# A nanobody interface on a bacterial HEPN domain-containing protein

A tryptophan in one helix of the target, a bacterial HEPN domain-containing protein, distinguishes the site examined here. A nanobody (VHH) meets it with side chains from the framework and all three CDR loops.

Target: MKTPYQKLLKEGKIKIHHASAEEIKDVLKIADRDIGFAKSAIAYDWDWAFNIAYNAALSASRAYMYREGYRPASAESHKTVWSFMLLALPKEHHDRSHFFNRMRIKRNSNLYDHAGLISETEGRQIIRSAEKHIAAIKKLI

Starting binder: EVQLVESGGGLVQTGDSLRLSCAASGSSSPPLMMAWFRQAPGKQRELVARVRLKGNTLYADFAKVRFTISRDTAKQTVYLQMSSLRPEDTAVYYCAVLTSGSLYWGQGTQVTVSS

A model of the two together, with the target as the first chain:
Amino acid sequence: MKTPYQKLLKEGKIKIHHASAEEIKDVLKIADRDIGFAKSAIAYDWDWAFNIAYNAALSASRAYMYREGYRPASAESHKTVWSFMLLALPKEHHDRSHFFNRMRIKRNSNLYDHAGLISETEGRQIIRSAEKHIAAIKKLI
Amino acid sequence: EVQLVESGGGLVQTGDSLRLSCAASGSSSPPLMMAWFRQAPGKQRELVARVRLKGNTLYADFAKVRFTISRDTAKQTVYLQMSSLRPEDTAVYYCAVLTSGSLYWGQGTQVTVSS
């Protein structure tokens, strides 16, 4: 079962990576810890809460990539992670993967271009979506 | 891989000042956002202050008057200048750093303020 990832491999966006069960578990622990911090941070700073929750979802996705035998070629290439998740996950999770890719774009705009773009509602929404994503990943691993 | 080294904590008396520092190493580009959080015994971790790469700051209400966050982009270091310290500032202070790739947390540095 190799065909869905071949374009990403050929383009050098992902690399083969033989992760141990312990390495996968450790990456999932990061996701769990960070989603907990995001829930605490929403009361103080919506920007931080948004970014922590986004990063928690990203970490869980990297754990799933490891379970599939791959890693991103660069830790800074978030677009590749979400593209991989669209290929790797069952169709029922595709809307959430598209959501996080849109949040990647908003994150980049907020961090590089415009401070203060994140509303409380958006912060709470990404936290809920990240929780669902992490739970779904844990069931699939 | 980014590594964070926090320093500057310790035991001080009410009214004293401390300066915390956190050096980030191993990043190919400057961190996009750096912050200090704190966690007192039996409490949840809370934001103290954060600073963006372009200098925008945000402070928790308890920190606005007494604390100053700053960063040295060349050294990839964030500082927290704490003045007029009180016993309720006693906590483990954690550095947090957001890069384009990931979020990193320091191990924490203890600040203890005696009456």

This tryptophan is W48, and its neighbours on the target include the acidic D45 and D47. Numbering is sequential along each chain and follows no antibody scheme. All structures and effects described are computed predictions, untested by experiment. Each round alters the parent sequence, meaning the best design so far.

## The loops around target W48

Round 1 combines L98K and S100F, and owing to this pair the predicted complex weakens greatly. In the parent, binder L98 lies against target W48, N51 and L111, while binder S100 hydrogen-bonds to target E76, H78 and R107. The variant cannot be placed reliably; buried charge or added bulk could be responsible.

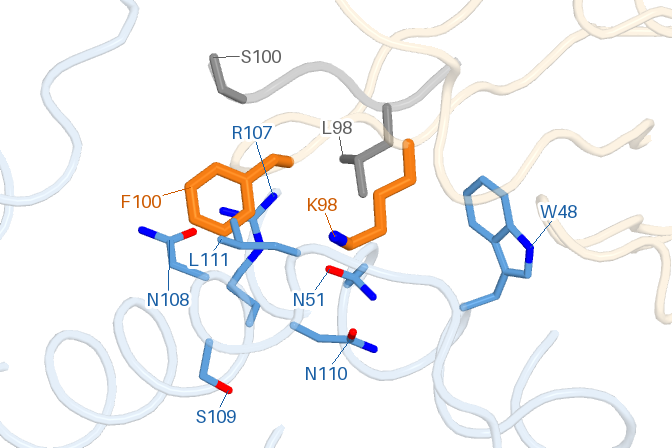
L98K and S100F, with old side chains gray, new ones orange, and target residues including W48, N51 and L111 blue. In every panel, a dashed line is a polar contact in that particular model; the text follows the consensus of the predictions, so the two can differ.

With A35F in place in round 2, predicted binding is much weaker than for the parent sequence. The methyl group of binder A35 touches target W48. No dependable pose emerges with phenylalanine, suggesting that there is no room for a ring.

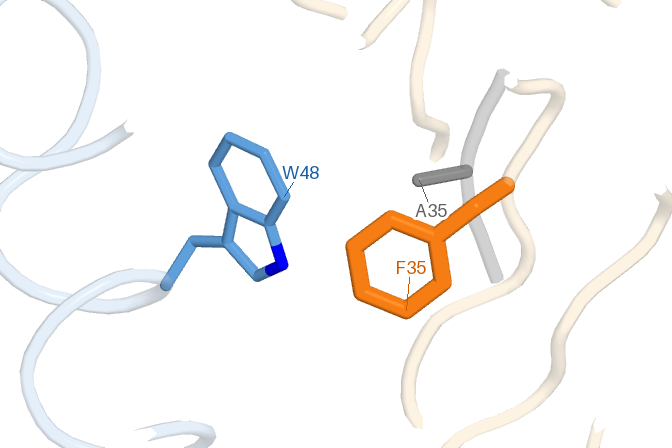
A35F beside target W48.

Round 3 assesses S29K, whose predicted binding is on par with the parent's. Binder S29 only grazes target E76, and lysine finds no lasting partner despite its complementary charge. The change is not kept.

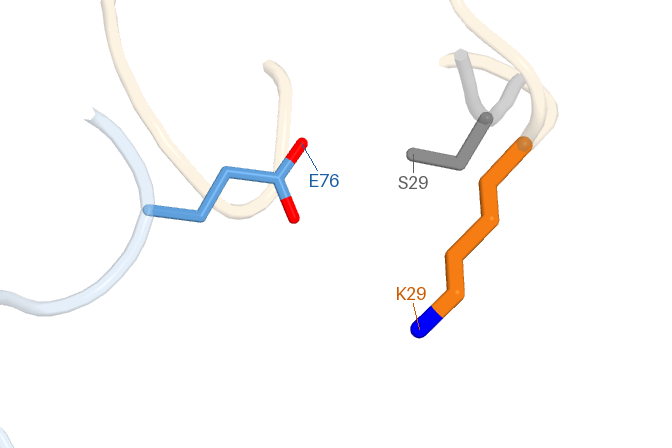
S29K with target E76.

Owing to L98F in round 4, the modelled complex weakens sharply. Leucine's fit against target W48, N51 and L111 gives way to an uncertain pose. Phenylalanine is also hydrophobic, so its size and rigid shape are the likely difficulty.

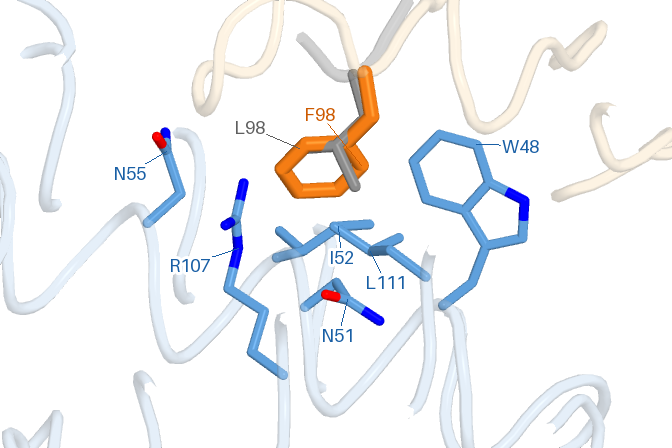
L98F among target W48, N51, I52 and L111.

With R52D and S100G in round 5, predicted binding is weaker than the parent's. Binder R52 had formed a salt bridge with target D47 and a hydrogen bond to the target N110 backbone; aspartate merely brushes target A115. Glycine loses serine's hydrogen bonds, and binder T99 releases target R107. Either change could account for the decline.

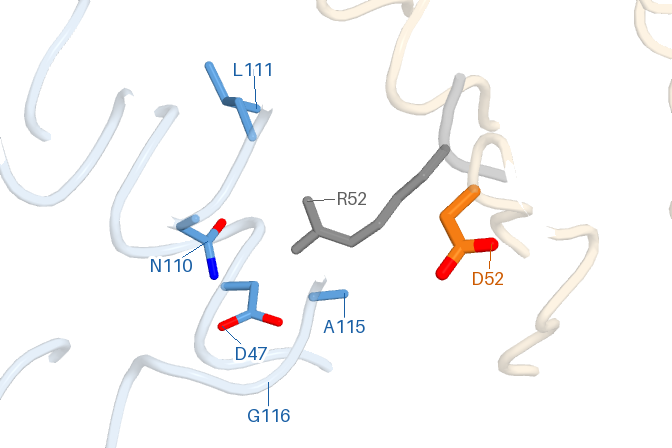
R52D with target D47, N110 and A115.

Round 6 examines R52S with L98F, and computed binding falls far below the parent's. No trustworthy pose shows what becomes of the contacts with target D47 and W48. L98F alone already causes a large loss, so the contribution of R52S is unresolved.

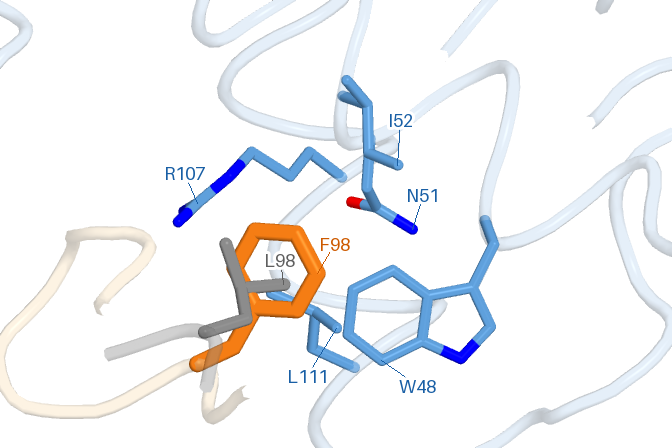
L98F with target W48, N51 and R107.

Owing to M33L in round 7, the predicted complex weakens. Both methionine and leucine rest against target W48, so the contacts do not explain the difference.

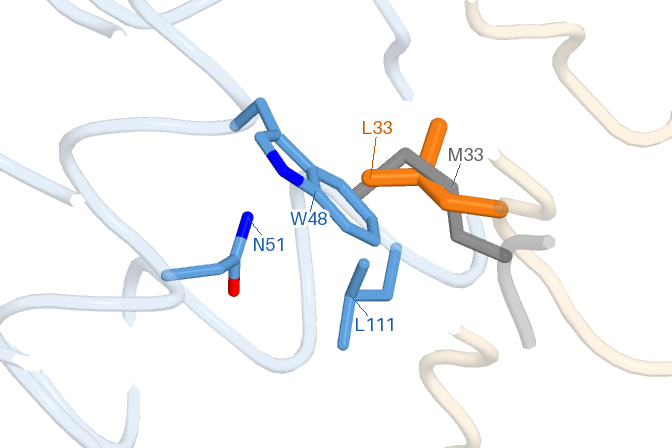
M33L beside target W48, N51 and L111.

With A96Y in round 8, binding is predicted to be weaker than the parent's. Tyrosine keeps alanine's contact with target W48 and also reaches target I52, but binder R45, L47 and L103 lose contacts with target S40, Y44 and W48, respectively. The larger ring probably displaces other parts of the interface.

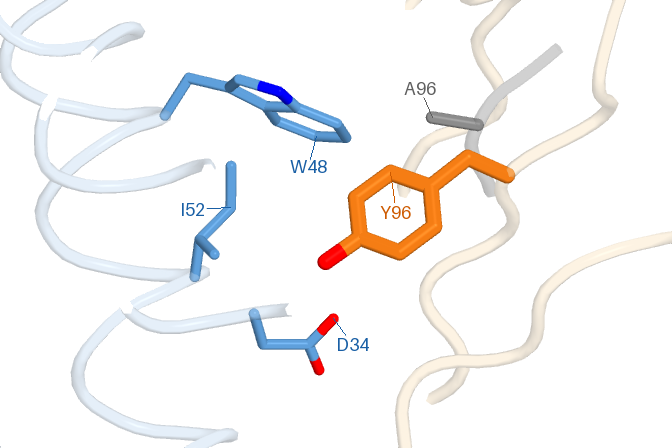
A96Y with target D34, W48 and I52.

Round 9 assesses M33K with L98I, and predicted binding is stronger than the parent's. Binder K33 lies against target W48, as methionine did, and adds a salt bridge to target D47. Binder I98 retains target W48 and N51 but leaves L111. The pose shifts: binder F37 gains contact with target F37, while binder R52 loses target D47, N110 and A115. Lysine's hydrocarbon stem and charged tip plausibly suit an aromatic ring beside an acid, although neither change is isolated. Both enter the parent sequence.

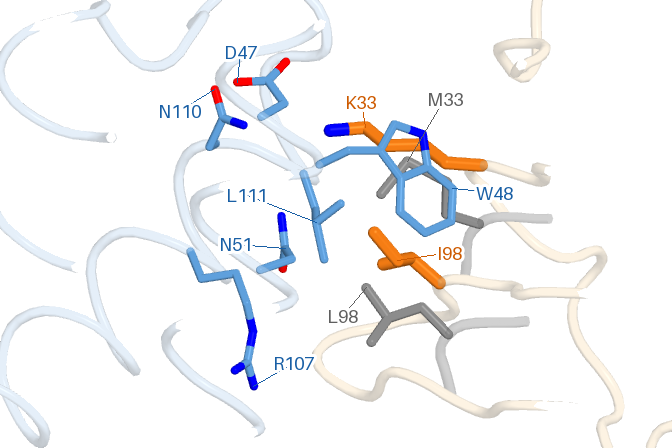
M33K and L98I among target D47, W48, N51 and L111.

## CDR3 along target I52 and N55

Owing to T99L and L103D together in round 10, the modelled complex weakens greatly. Binder T99 has no stable partner in the parent, whereas binder L103 sits against target W48, I52 and N55. The variant has no reliable pose. Placing a carboxylate on this largely nonpolar patch is a plausible cause, but T99L may contribute.

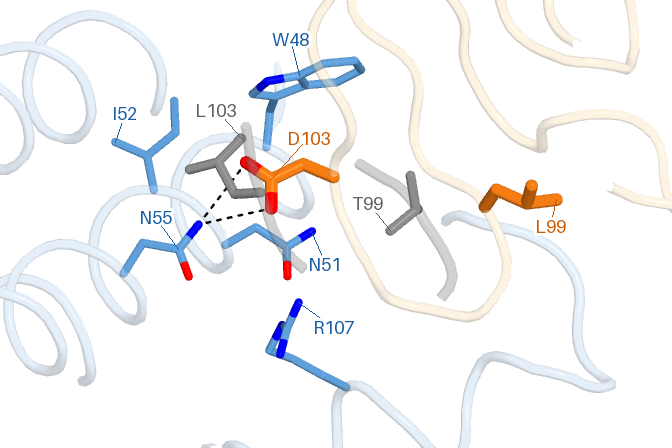
T99L and L103D with target W48, I52, N55 and R107.

With G101Y and L103Y in round 11, predicted binding is much weaker than the parent's. Binder Y101 meets target E76, and its backbone hydrogen bond moves from target R107 to H78. Binder Y103 keeps target I52 and N55 but loses W48, and binder F37 and R50 also lose packing. New backbone bonds to target R107 apparently fail to compensate.

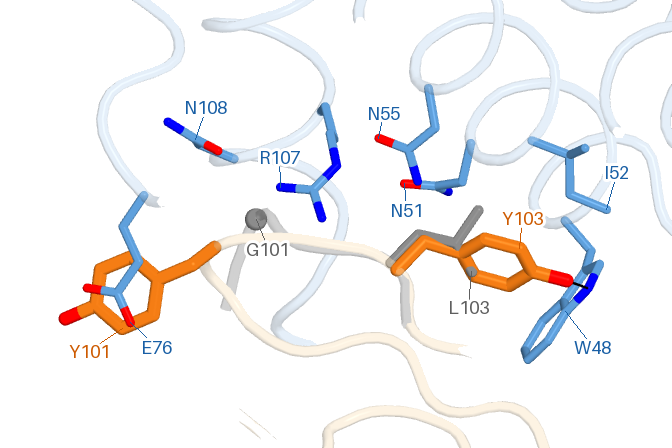
G101Y and L103Y with target W48, I52, N55 and E76.

## The acidic and aromatic patch at target D45 to W48

Round 12 examines R50F, whose computed binding is weaker than the parent's. Phenylalanine preserves the contact with target W48 and touches target D45, but cannot reproduce arginine's salt bridge to that aspartate. The missing charge probably explains the loss.

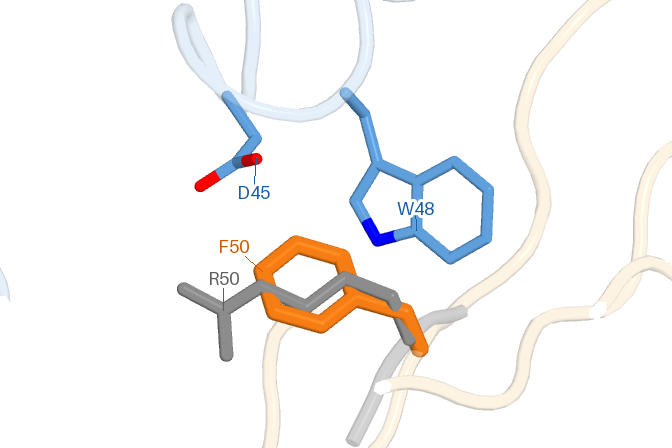
R50F beside target D45 and W48.

Owing to L103A in round 13, the predicted complex weakens severely. Leucine spans target W48, I52 and N55, whereas the alanine variant cannot be positioned with confidence. This single change suggests that leucine's nonpolar bulk helps anchor CDR3.

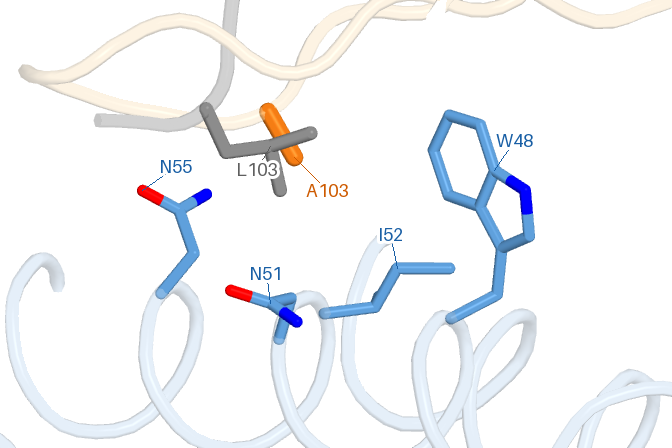
L103A with target W48, N51, I52 and N55.

With K33H and R52V in round 14, expected binding is weaker than the parent's. Histidine still touches target W48 but lacks lysine's salt bridge to D47. Valine has no persistent contact, giving up the bridge that binder R52 makes to target D45 in this parent. The two losses cannot be weighed separately.

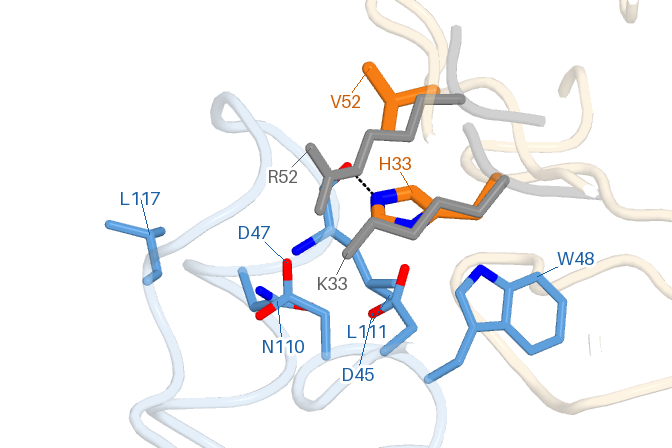
K33H and R52V with target D45, D47 and W48.

## The CDR3 tip and target E76

Round 15 assesses G101R, and predicted binding is far stronger than the parent's. Glycine offered only a backbone hydrogen bond to target R107. Arginine lies along target E76, forms a salt bridge with it and bonds through its backbone to target H78. Elsewhere, binder K33 gains target N110 and L111, and binder T99 bonds to target R107, though binder L103 leaves W48. Tyrosine at 101 also reached target E76 and H78, which points to charge pairing as the benefit, although the accompanying L103Y clouds that comparison. G101R is kept.

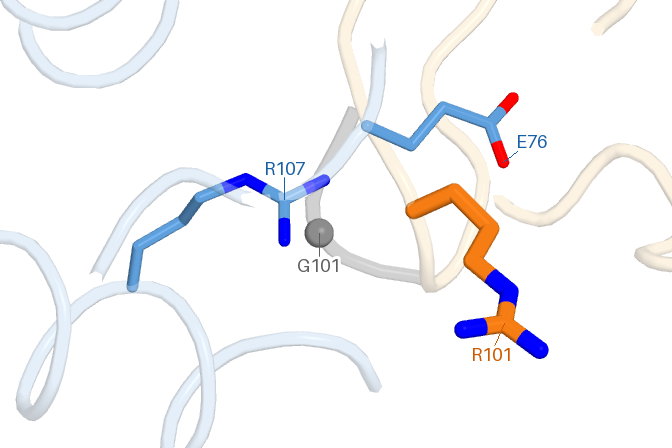
G101R with target E76 and R107, the old binder superimposed on the new pose.

## The interface as a whole

The best design overall carries M33K, L98I and G101R, and is predicted to bind far more strongly than the starting nanobody.

Final binder: EVQLVESGGGLVQTGDSLRLSCAASGSSSPPLKMAWFRQAPGKQRELVARVRLKGNTLYADFAKVRFTISRDTAKQTVYLQMSSLRPEDTAVYYCAVITSRSLYWGQGTQVTVSS

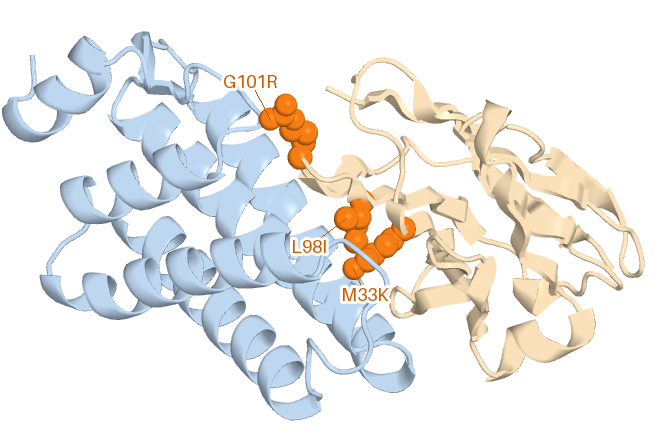
The final complex, with the target pale blue, the binder pale orange and side chains that differ from the start as orange spheres.

The predictions favor a close nonpolar fit around target W48 and I52, with small alanines at binder positions 35 and 96, an aliphatic isoleucine or leucine at 98, and leucine at 103. Binder F37 and W105 extend this packing to target F37, although neither is varied. Around that core, the models favor long, positively charged side chains that reach an acid: binder K33 to target D47, binder R50 to target D45, and binder R101 to target E76.

A positive charge without a partner, as at binder position 29, brings no predicted gain. The models argue against aromatic rings at binder positions 35, 96 and 98, shortening the leucine at 103, and exchanging the arginine at 50 for a neutral ring. Less certainly, since the evidence comes from paired changes, they also disfavor charges at 98 and 103.